Q: The starting design is an antibody Fv against a DUF3040 domain-containing protein.

Target: MEVSRVSGTDDDPRAAELRRAVARLRRDLAAHPAELPDRAIADDELAALDAMVRTGAPELHRLRRSLLLIAGALGSVSALGPALTGVRVAIDLFGSVPQGRGRE

Starting design: VH: QVQLVQSGAEVKKPGASVKVSCKAFGYTFIDYAIHWVRQAPGQGLEWVGWIFPYDGETNYAQKFQGRVTMTRDTSISTAYMELSRLRSDDTAVYYCARTLESHILLAIWGQGTMVTVSS VL: DIQMTQSPSSVSASVGDRVTIACRASESVGNLLNWYQQRPGKAPQLLIYAASKLQSGVPSRFSGSGSGTDFTLTINSLQPEDFATYYCQQNYKYPLTFGGGTKLEIK

Predicted structure:
């Protein structure tokens, strides 16, 4: 089902990128054929990331905490590696603004 | 080989519409946004907007709101940009571009489509 | 909208010269600033992202610096293939905006 909408100029490009990365990982996780012992943890944290992106003002430390939990739940599943990397890179974009700890 | 291939040059009269296509090769089309950027002859680059092929979500620069429509056909890995009520100052090369993995960096560009609007 | 101002609009230089191009944003963009090179008749090519990181395959004579509102692209030891137009671009806020460009010409 296509969601028809026109976004305004207020959208944050970092939020848009994180939304895409989360959507990709959720899709790949849902399609993964094996039972995963920590799937529920990953599902909950991906839903939390999705909710934070929709509010438009996510805090970097909360994003990073969710990433740690997702990585812990899914990090050994090589088929999910590319999508998980996408989420990590997207969260790192929020550290590019000088409002928290600087990173390289 | 990741590649974007665009439709050929167009000549239009003022008031008409144009629809430019951008066919993607070598990657999973629905995973990456497609941006559109235009360049008037001898001028700089101007961002028009993007479409996310997975769900069809769009974001347009305010300047084009109401005149631009971006769509896609996931079955043939093709994005489209339609610009209506054309004016002579819409004469430009129109580029589609794809981002890098999870970056908002326009690293993979189509060859461009010249759209000429003249009476 | 975040206005991106480049200077100079054009520069004449010789092979081997060092060239510096400036870009100023009308408000802070952090390090979310990219540089593109465009040769005549070609699509733009990404050179530098995140203010200072070289895209894969870009020669080390290119470097970027700055954060916030003021950014610089530097080309050390100019080569014949470097004569092109250079654009800065911010990706901090929509709409994504480009500088007006700097045309680098052979002297």
């Amino acid at each position: 089902m296509e969601v028809s909408r026109v976004s305004g100029t207020d959208d944050d490009p970092r939020a848009a990128e994180l939304r895409r990365a989360v959507a990709r990982l959720r899709r790949d996780l849902a399609a993964h054929p094996a039972e995963l012992p920590d799937r529920a943890i990953a599902d909950d944290e991906l839903a939390a990331l999705d909710a934070m992106v929709r509010t438009g003002a996510p805090e970097l430390h909360r994003l990073r905490r969710s990433l740690l939990l997702i990585a812990g739940a899914l990090g050994s599943v090589s088929a999910l590696g590319p999508a998980l990397t996408g989420v990590r890179v997207a969260i790192d974009l929020f550290g590019s603004v000088p409002q928290g700890r600087g990173r390289e | 080989q990741v590649q974007l291939v665009q439709s050929g040059a167009e000549v239009k009269k003022p008031g008409a519409s144009v629809k430019v296509s951008c066919k993607a090769f070598g990657y999973t089309f629905i995973d990456y946004a497609i941006h559109w950027v235009r360049q008037a002859p001898g001028q700089g680059l101007e961002w028009v907007g993007w479409i996310f092929p997975y769900d069809g979500e769009t974001n347009y620069a305010q300047k084009f709101q109401g005149r631009v429509t971006m769509t896609r056909d996931t079955s043939i890995s093709t994005a489209y940009m339609e610009l209506s009520r054309l004016r002579s100052d819409d004469t430009a090369v129109y580029y589609c571009a794809r981002t890098l993995e999870s970056h908002i960096l326009l690293a993979i560009w189509g060859q461009g489509t010249m759209v000429t609007v003249s009476s | 909208d975040i206005q991106m101002t480049q200077s100079p609009s054009s520069v004449s230089a010789s092979v081997g010269d060092r060239v510096t191009i400036a870009c100023r944003a009308s408000e802070s963009v952090g390090n979310l600033l990219n540089w593109y090179q465009q040769r005549p008749g070609k699509a733009p090519q990404l050179l530098i992202y995140a203010a200072s990181k070289l895209q894969s395959g870009v020669p080390s004579r290119f470097s970027g610096s700055g954060s916030g509102t003021d950014f610089t692209l530097t080309i050390n030891s100019l080569q014949p293939e470097d004569f092109a137009t250079y654009y800065c671009q911010q990706n901090y806020k929509y709409p994504l905006t480009f500088g007006g460009g700097t045309k680098l010409e052979i002297k």

With each chain numbered sequentially, how does it sit?

A: All structures and outcomes here are computed predictions, not measurements. The heavy chain meets an arginine-rich target helix: heavy-chain D31 forms salt bridges with R24 and R27, E57 with R19, and E101 with R24. Its CDR-H3 loop reaches target P13, E17 and V89, while the light chain covers target D11 to R14, S96 and V97. Each round is compared with the reference, the best design so far.

Q: Would heavy-chain N59Q strengthen the predicted grip?

A: No, predicted binding stays roughly where it was. This CDR-H2 asparagine has no stable partner, and the longer glutamine only grazes target D10.

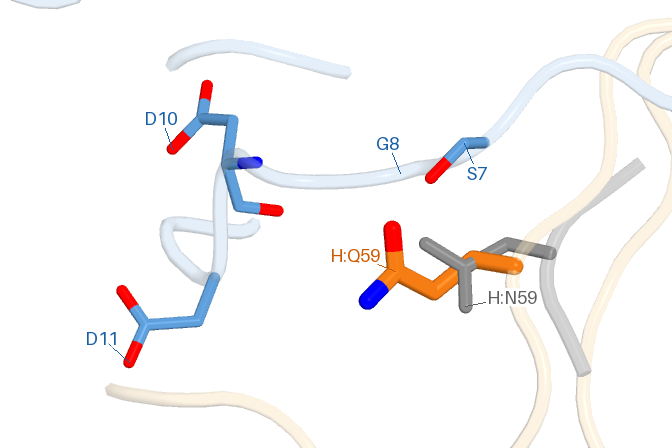
Heavy-chain N59Q near target D10 and D11, with the old side chain gray, the new one orange and target residues blue. Each close-up shows one of several predicted models, with close polar atoms joined by dashes; the text follows the consensus of the predictions, so the two can differ.

Q: True or false: light-chain Y92F would cost some predicted binding.

A: False; modelled binding is retained. Without its hydroxyl, this CDR-L3 ring leaves target V97 and brushes D11 to R14. Light-chain Y94 picks up target A16, which may compensate.

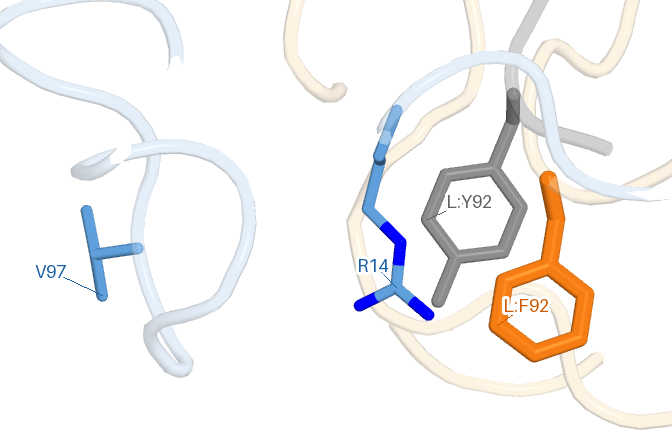
Light-chain Y92F with target R14 and V97.

Q: Evaluate light-chain G30I: better binder, worse binder, or equivalent?

A: Equivalent, as predicted. The CDR-L1 glycine skims target V97 and P98. Isoleucine rests against target S96 and P98, but the extra contact brings no evident benefit.

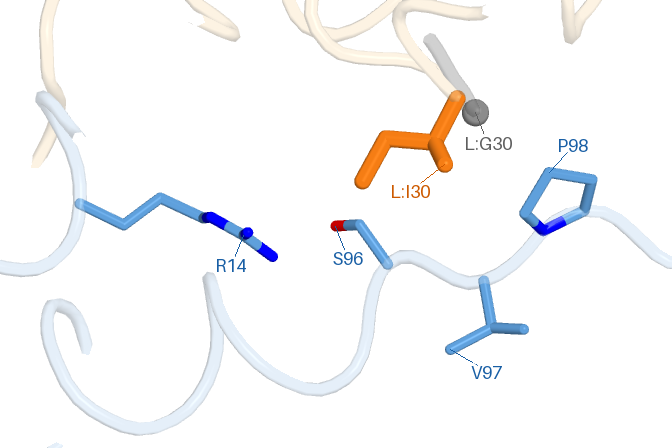
Light-chain G30I with target S96, V97 and P98.

Q: Should I expect heavy-chain E57Y to boost binding?

A: No, expect a steep decline. The CDR-H2 glutamate pairs with target R19, a salt bridge that neutral tyrosine cannot make. That loss is a plausible cause, though the variant has no reliable pose to inspect.

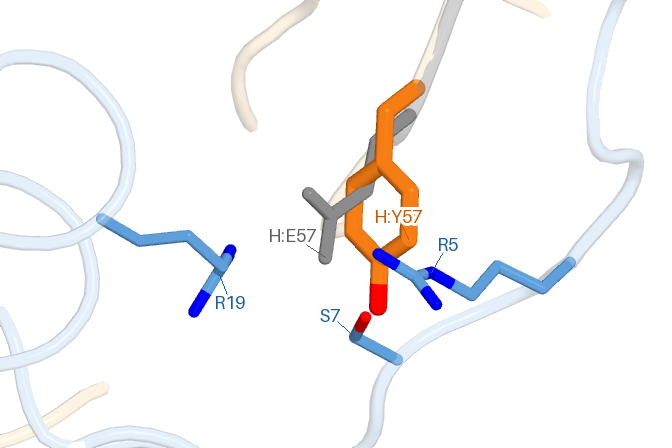
Heavy-chain E57Y laid onto the reference pose, with target R5, S7 and R19.

Q: True or false: heavy-chain H103Y would outperform the reference.

A: False, the two are predicted to tie. Both CDR-H3 rings lie against target V89. The variant loses a backbone hydrogen bond to target E17 and adds contact with L93, possibly an even trade.

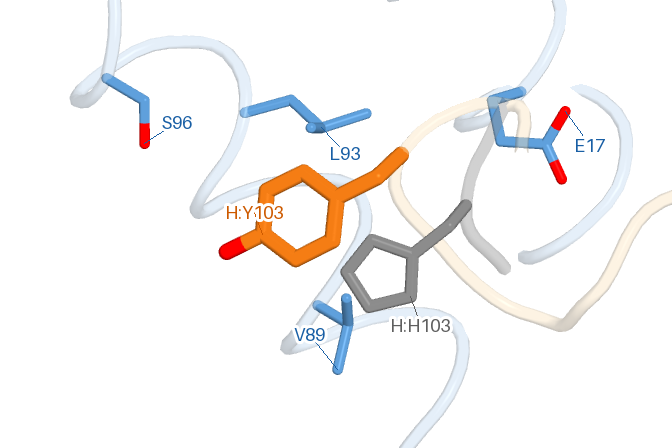
Heavy-chain H103Y with target E17, V89 and L93.

Q: Would light-chain L32D strengthen the modelled grip?

A: No, it weakens the predicted grip. The CDR-L1 leucine leans on target R14, which aspartate hardly reaches despite its opposite charge. The pose shifts, and the losses include heavy-chain E101's salt bridge to target R24. Nonpolar contact with the arginine seems more useful here than charge.

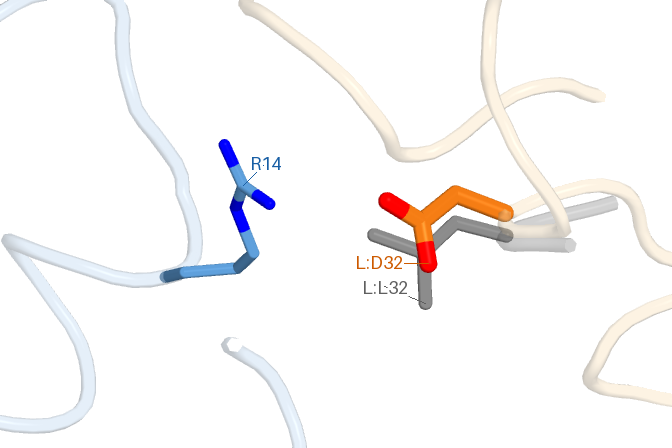
Light-chain L32D with target R14, the old binder laid onto the new pose.

Q: True or false: heavy-chain G56S + light-chain L96E would cost some predicted binding.

A: True, modelled binding is lost. Heavy-chain 56 has no consistent target contact either way, and light-chain 96 only grazes target P13 before and after. Light-chain K93 even gains contact with target D11. A charge beside proline may be unwelcome, but neither substitution is isolated.

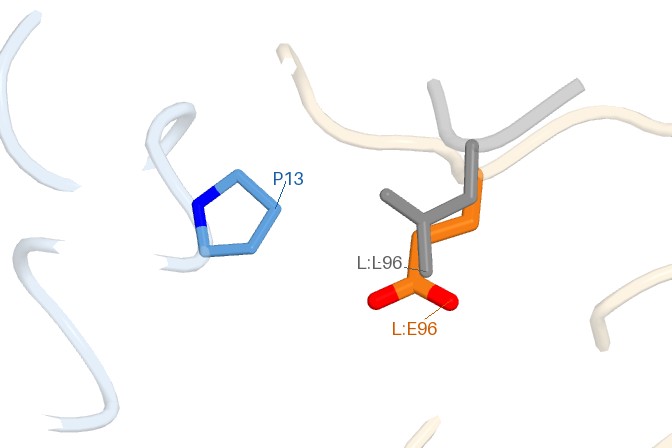
Light-chain L96E with target P13.

Q: Evaluate heavy-chain S102G: better, worse, or equivalent?

A: A better predicted binder, and the new reference. Serine presses on target V89, whereas glycine sits lightly near E17, G86, V89, A90 and L93. Heavy-chain E101 now meets target G86, and heavy-chain I104 meets target R14. Removing the side chain may let CDR-H3 settle closer to the helices.

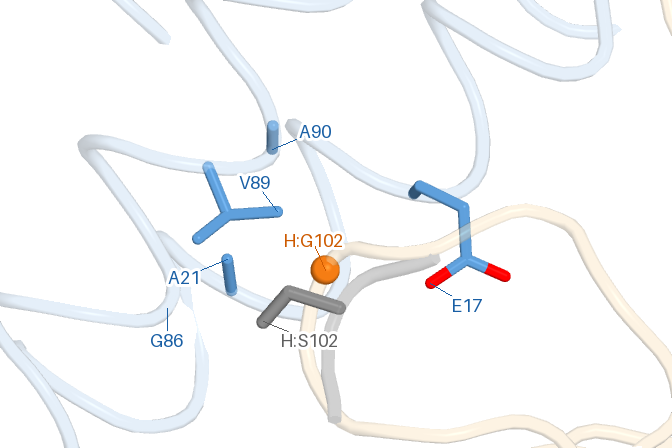
Heavy-chain S102G with target E17, G86, V89 and A90.

Q: Should I expect light-chain L96K to boost binding?

A: No, expect a large decline. In the reference, this CDR-L3 leucine now rests on target P13; the lysine variant cannot be placed with confidence. Along with the glutamate round, this suggests that the site prefers a nonpolar side chain to either charge.

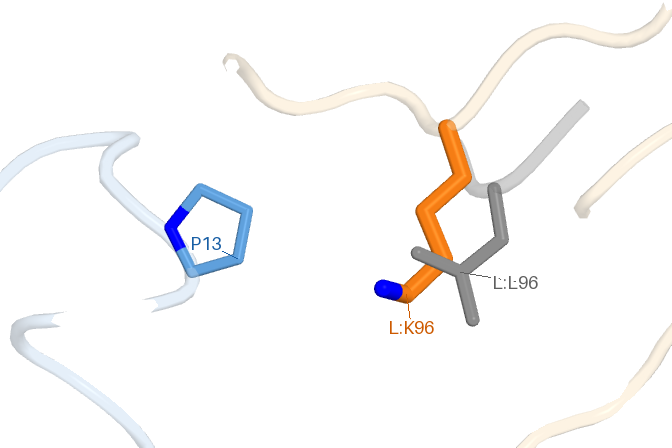
Light-chain L96K with target P13.

Q: True or false: heavy-chain I104W would outperform the reference.

A: False, it is predicted to underperform badly. Tryptophan touches target P13, R14, E17 and L93 just as isoleucine does, but heavy-chain E101 loses target G86. The bulky ring may keep the loop from seating closely.

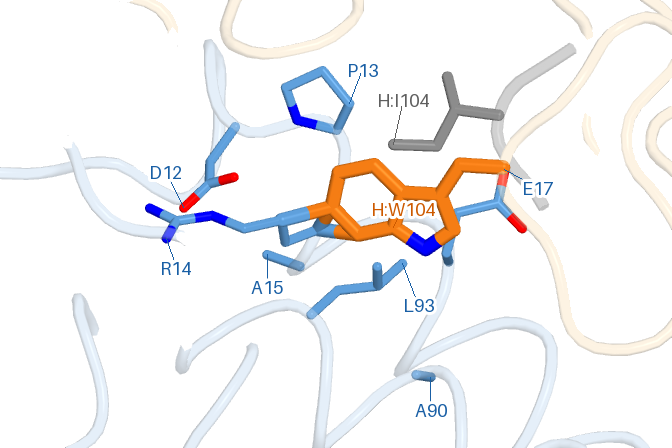
Heavy-chain I104W with target P13, R14, E17 and L93.

Q: Would light-chain K93N tighten the predicted grip?

A: No, computed binding is about the same. The CDR-L3 lysine lies against target D11, while asparagine merely brushes D11 and P13, so that contact appears dispensable.

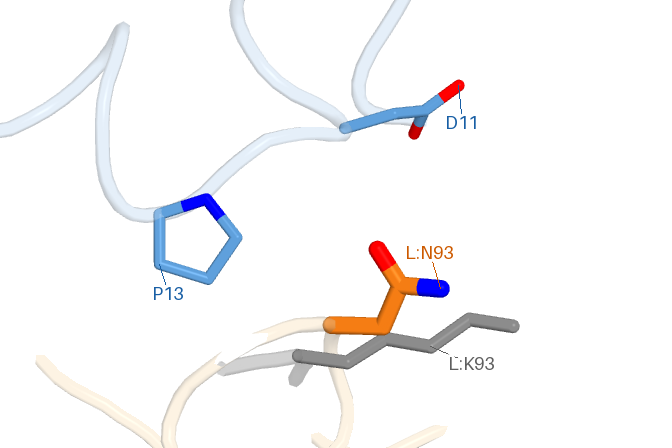
Light-chain K93N with target D11 and P13.

Q: True or false: light-chain N91V would cost some modelled binding.

A: False; predicted binding rises greatly, and N91V joins heavy-chain S102G in the reference. Both asparagine and valine scarcely reach target P13, so the contacts do not explain the gain. Valine might support the shape of CDR-L3, but that is conjecture.

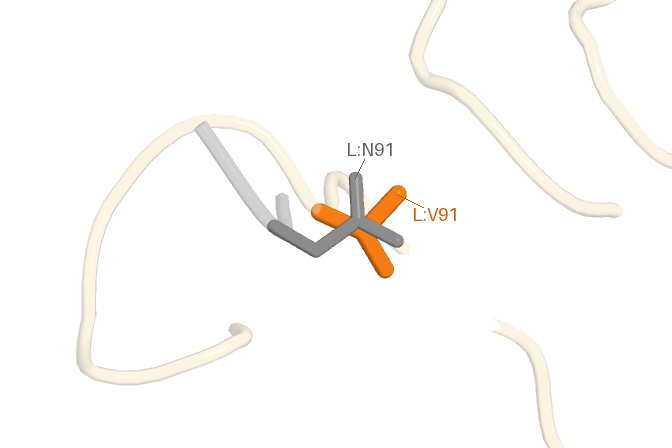
Light-chain N91V, with no target residue close enough to be drawn.

Q: Evaluate heavy-chain G102L + I104Y: better, worse, or equivalent?

A: A far worse predicted binder. Leucine bears on target V89, which glycine only skims. Tyrosine keeps target E17 and L93 but gives up P13 and R14, and the pose shifts. Crowding is plausible, from either substitution or both.

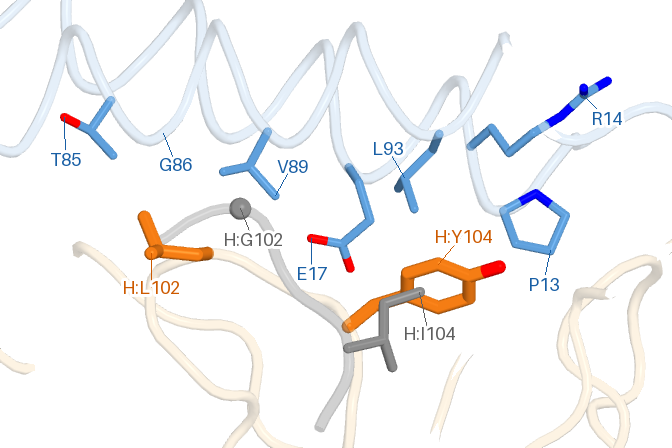
Heavy-chain G102L + I104Y with target P13, R14, E17, V89 and L93.

Q: Should I expect heavy-chain D31E + light-chain Y94N to boost binding?

A: No, expect a sharp decline. The CDR-H1 aspartate bridges target R24 and R27, and the CDR-L3 tyrosine covers target D11 and P13. The variant has no dependable pose. A longer acid could misalign the bridges, and asparagine lacks the ring's broad surface, but their effects cannot be separated.

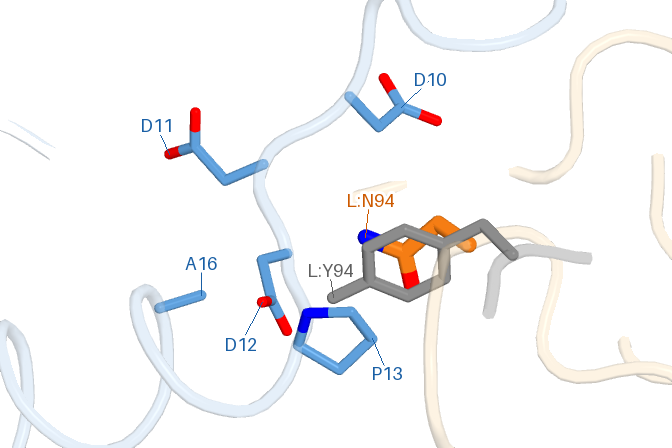
Light-chain Y94N with target D11, D12 and P13.

Q: True or false: heavy-chain G102A + I104F would outperform the reference.

A: False, it is predicted to fall far short. Alanine makes firmer contact with target V89, but phenylalanine loses isoleucine's contact with target R14, and light-chain L96 comes away from target P13. Added bulk in CDR-H3 again seems unfavorable, though neither substitution can be blamed alone.

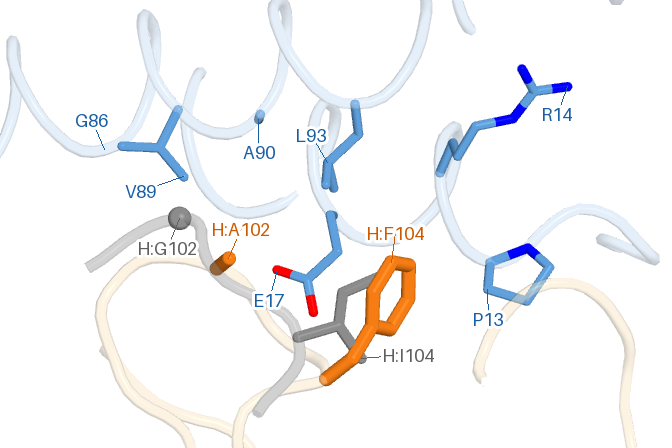
Heavy-chain G102A + I104F with target P13, R14, E17, V89 and L93.

Q: Would heavy-chain F52T + light-chain N31H strengthen the predicted grip?

A: Yes, modelled binding strengthens, and both enter the reference. Threonine keeps phenylalanine's contact with target R20 and adds a hydrogen bond to it. Histidine keeps the backbone-to-backbone hydrogen bond with target S96 but drops asparagine's other contacts there. Heavy-chain W50 gains target A16 and light-chain Y94 gains target D12, although heavy-chain D31 nears the like-charged target D28. The bond to R20 may help, but the credit belongs to the pair.

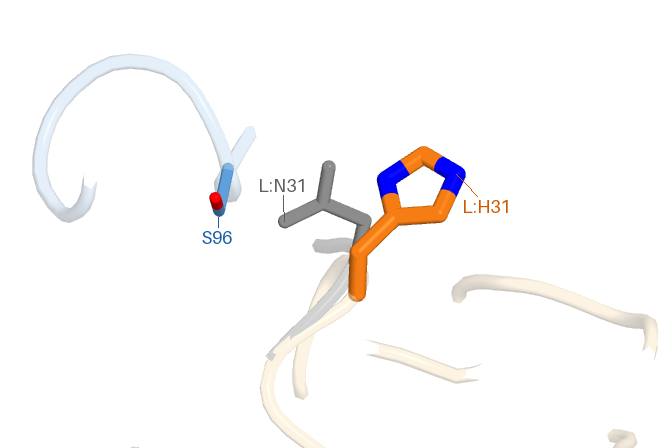
Light-chain N31H with target S96.

Q: True or false: heavy-chain G102F would cost some predicted binding.

A: True, much of the predicted binding is lost. Phenylalanine presses on target V89 in place of glycine's light contacts, and light-chain Y94 loses target D12. Since serine also fares worse than glycine, there appears to be little room for a side chain here.

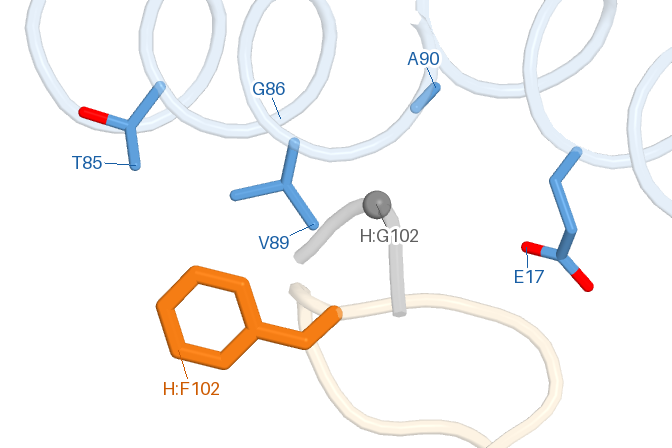
Heavy-chain G102F with target E17, G86, V89 and A90.

Q: Which design ranks best overall?

A: The one carrying heavy-chain F52T + S102G and light-chain N31H + N91V. It is predicted to bind far better than the start, with a confidently modelled interface.

Its sequence: VH: QVQLVQSGAEVKKPGASVKVSCKAFGYTFIDYAIHWVRQAPGQGLEWVGWITPYDGETNYAQKFQGRVTMTRDTSISTAYMELSRLRSDDTAVYYCARTLEGHILLAIWGQGTMVTVSS VL: DIQMTQSPSSVSASVGDRVTIACRASESVGHLLNWYQQRPGKAPQLLIYAASKLQSGVPSRFSGSGSGTDFTLTINSLQPEDFATYYCQQVYKYPLTFGGGTKLEIK

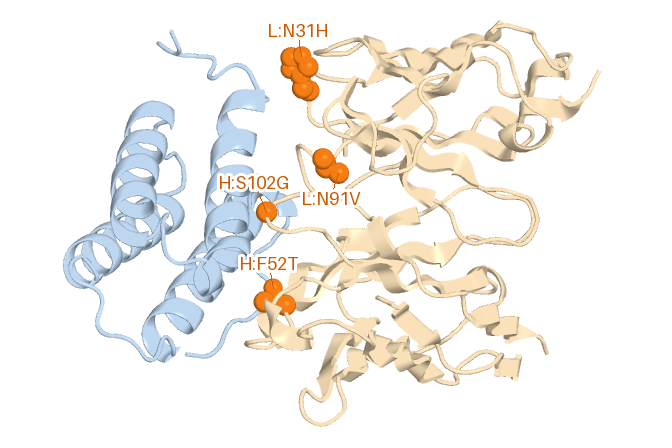
The final complex, with the target pale blue, the binder pale orange and side chains that differ from the start as orange spheres.

Q: What does this target want from a binder?

A: The predictions favor acids facing its arginines: heavy-chain D31 at target R24 and R27, and heavy-chain E57 at target R19. Target R20 accepts a small hydrogen-bonding partner, heavy-chain T52, seen only together with light-chain H31.

In CDR-H3, they favor glycine at heavy-chain 102 and isoleucine at 104, the latter against target P13, R14, E17 and L93. On the light chain, they favor nonpolar or aromatic side chains: L32 on target R14, Y94 and L96 around target P13, and V91 despite its minimal contact.

Light-chain 30, 92 and 93 and heavy-chain 59 and 103 tolerate the substitutions tried, without gain. The predictions argue against added bulk at heavy-chain 102 or 104, an acid at light-chain 32, charge at light-chain 96, and trading heavy-chain E57 for an aromatic ring.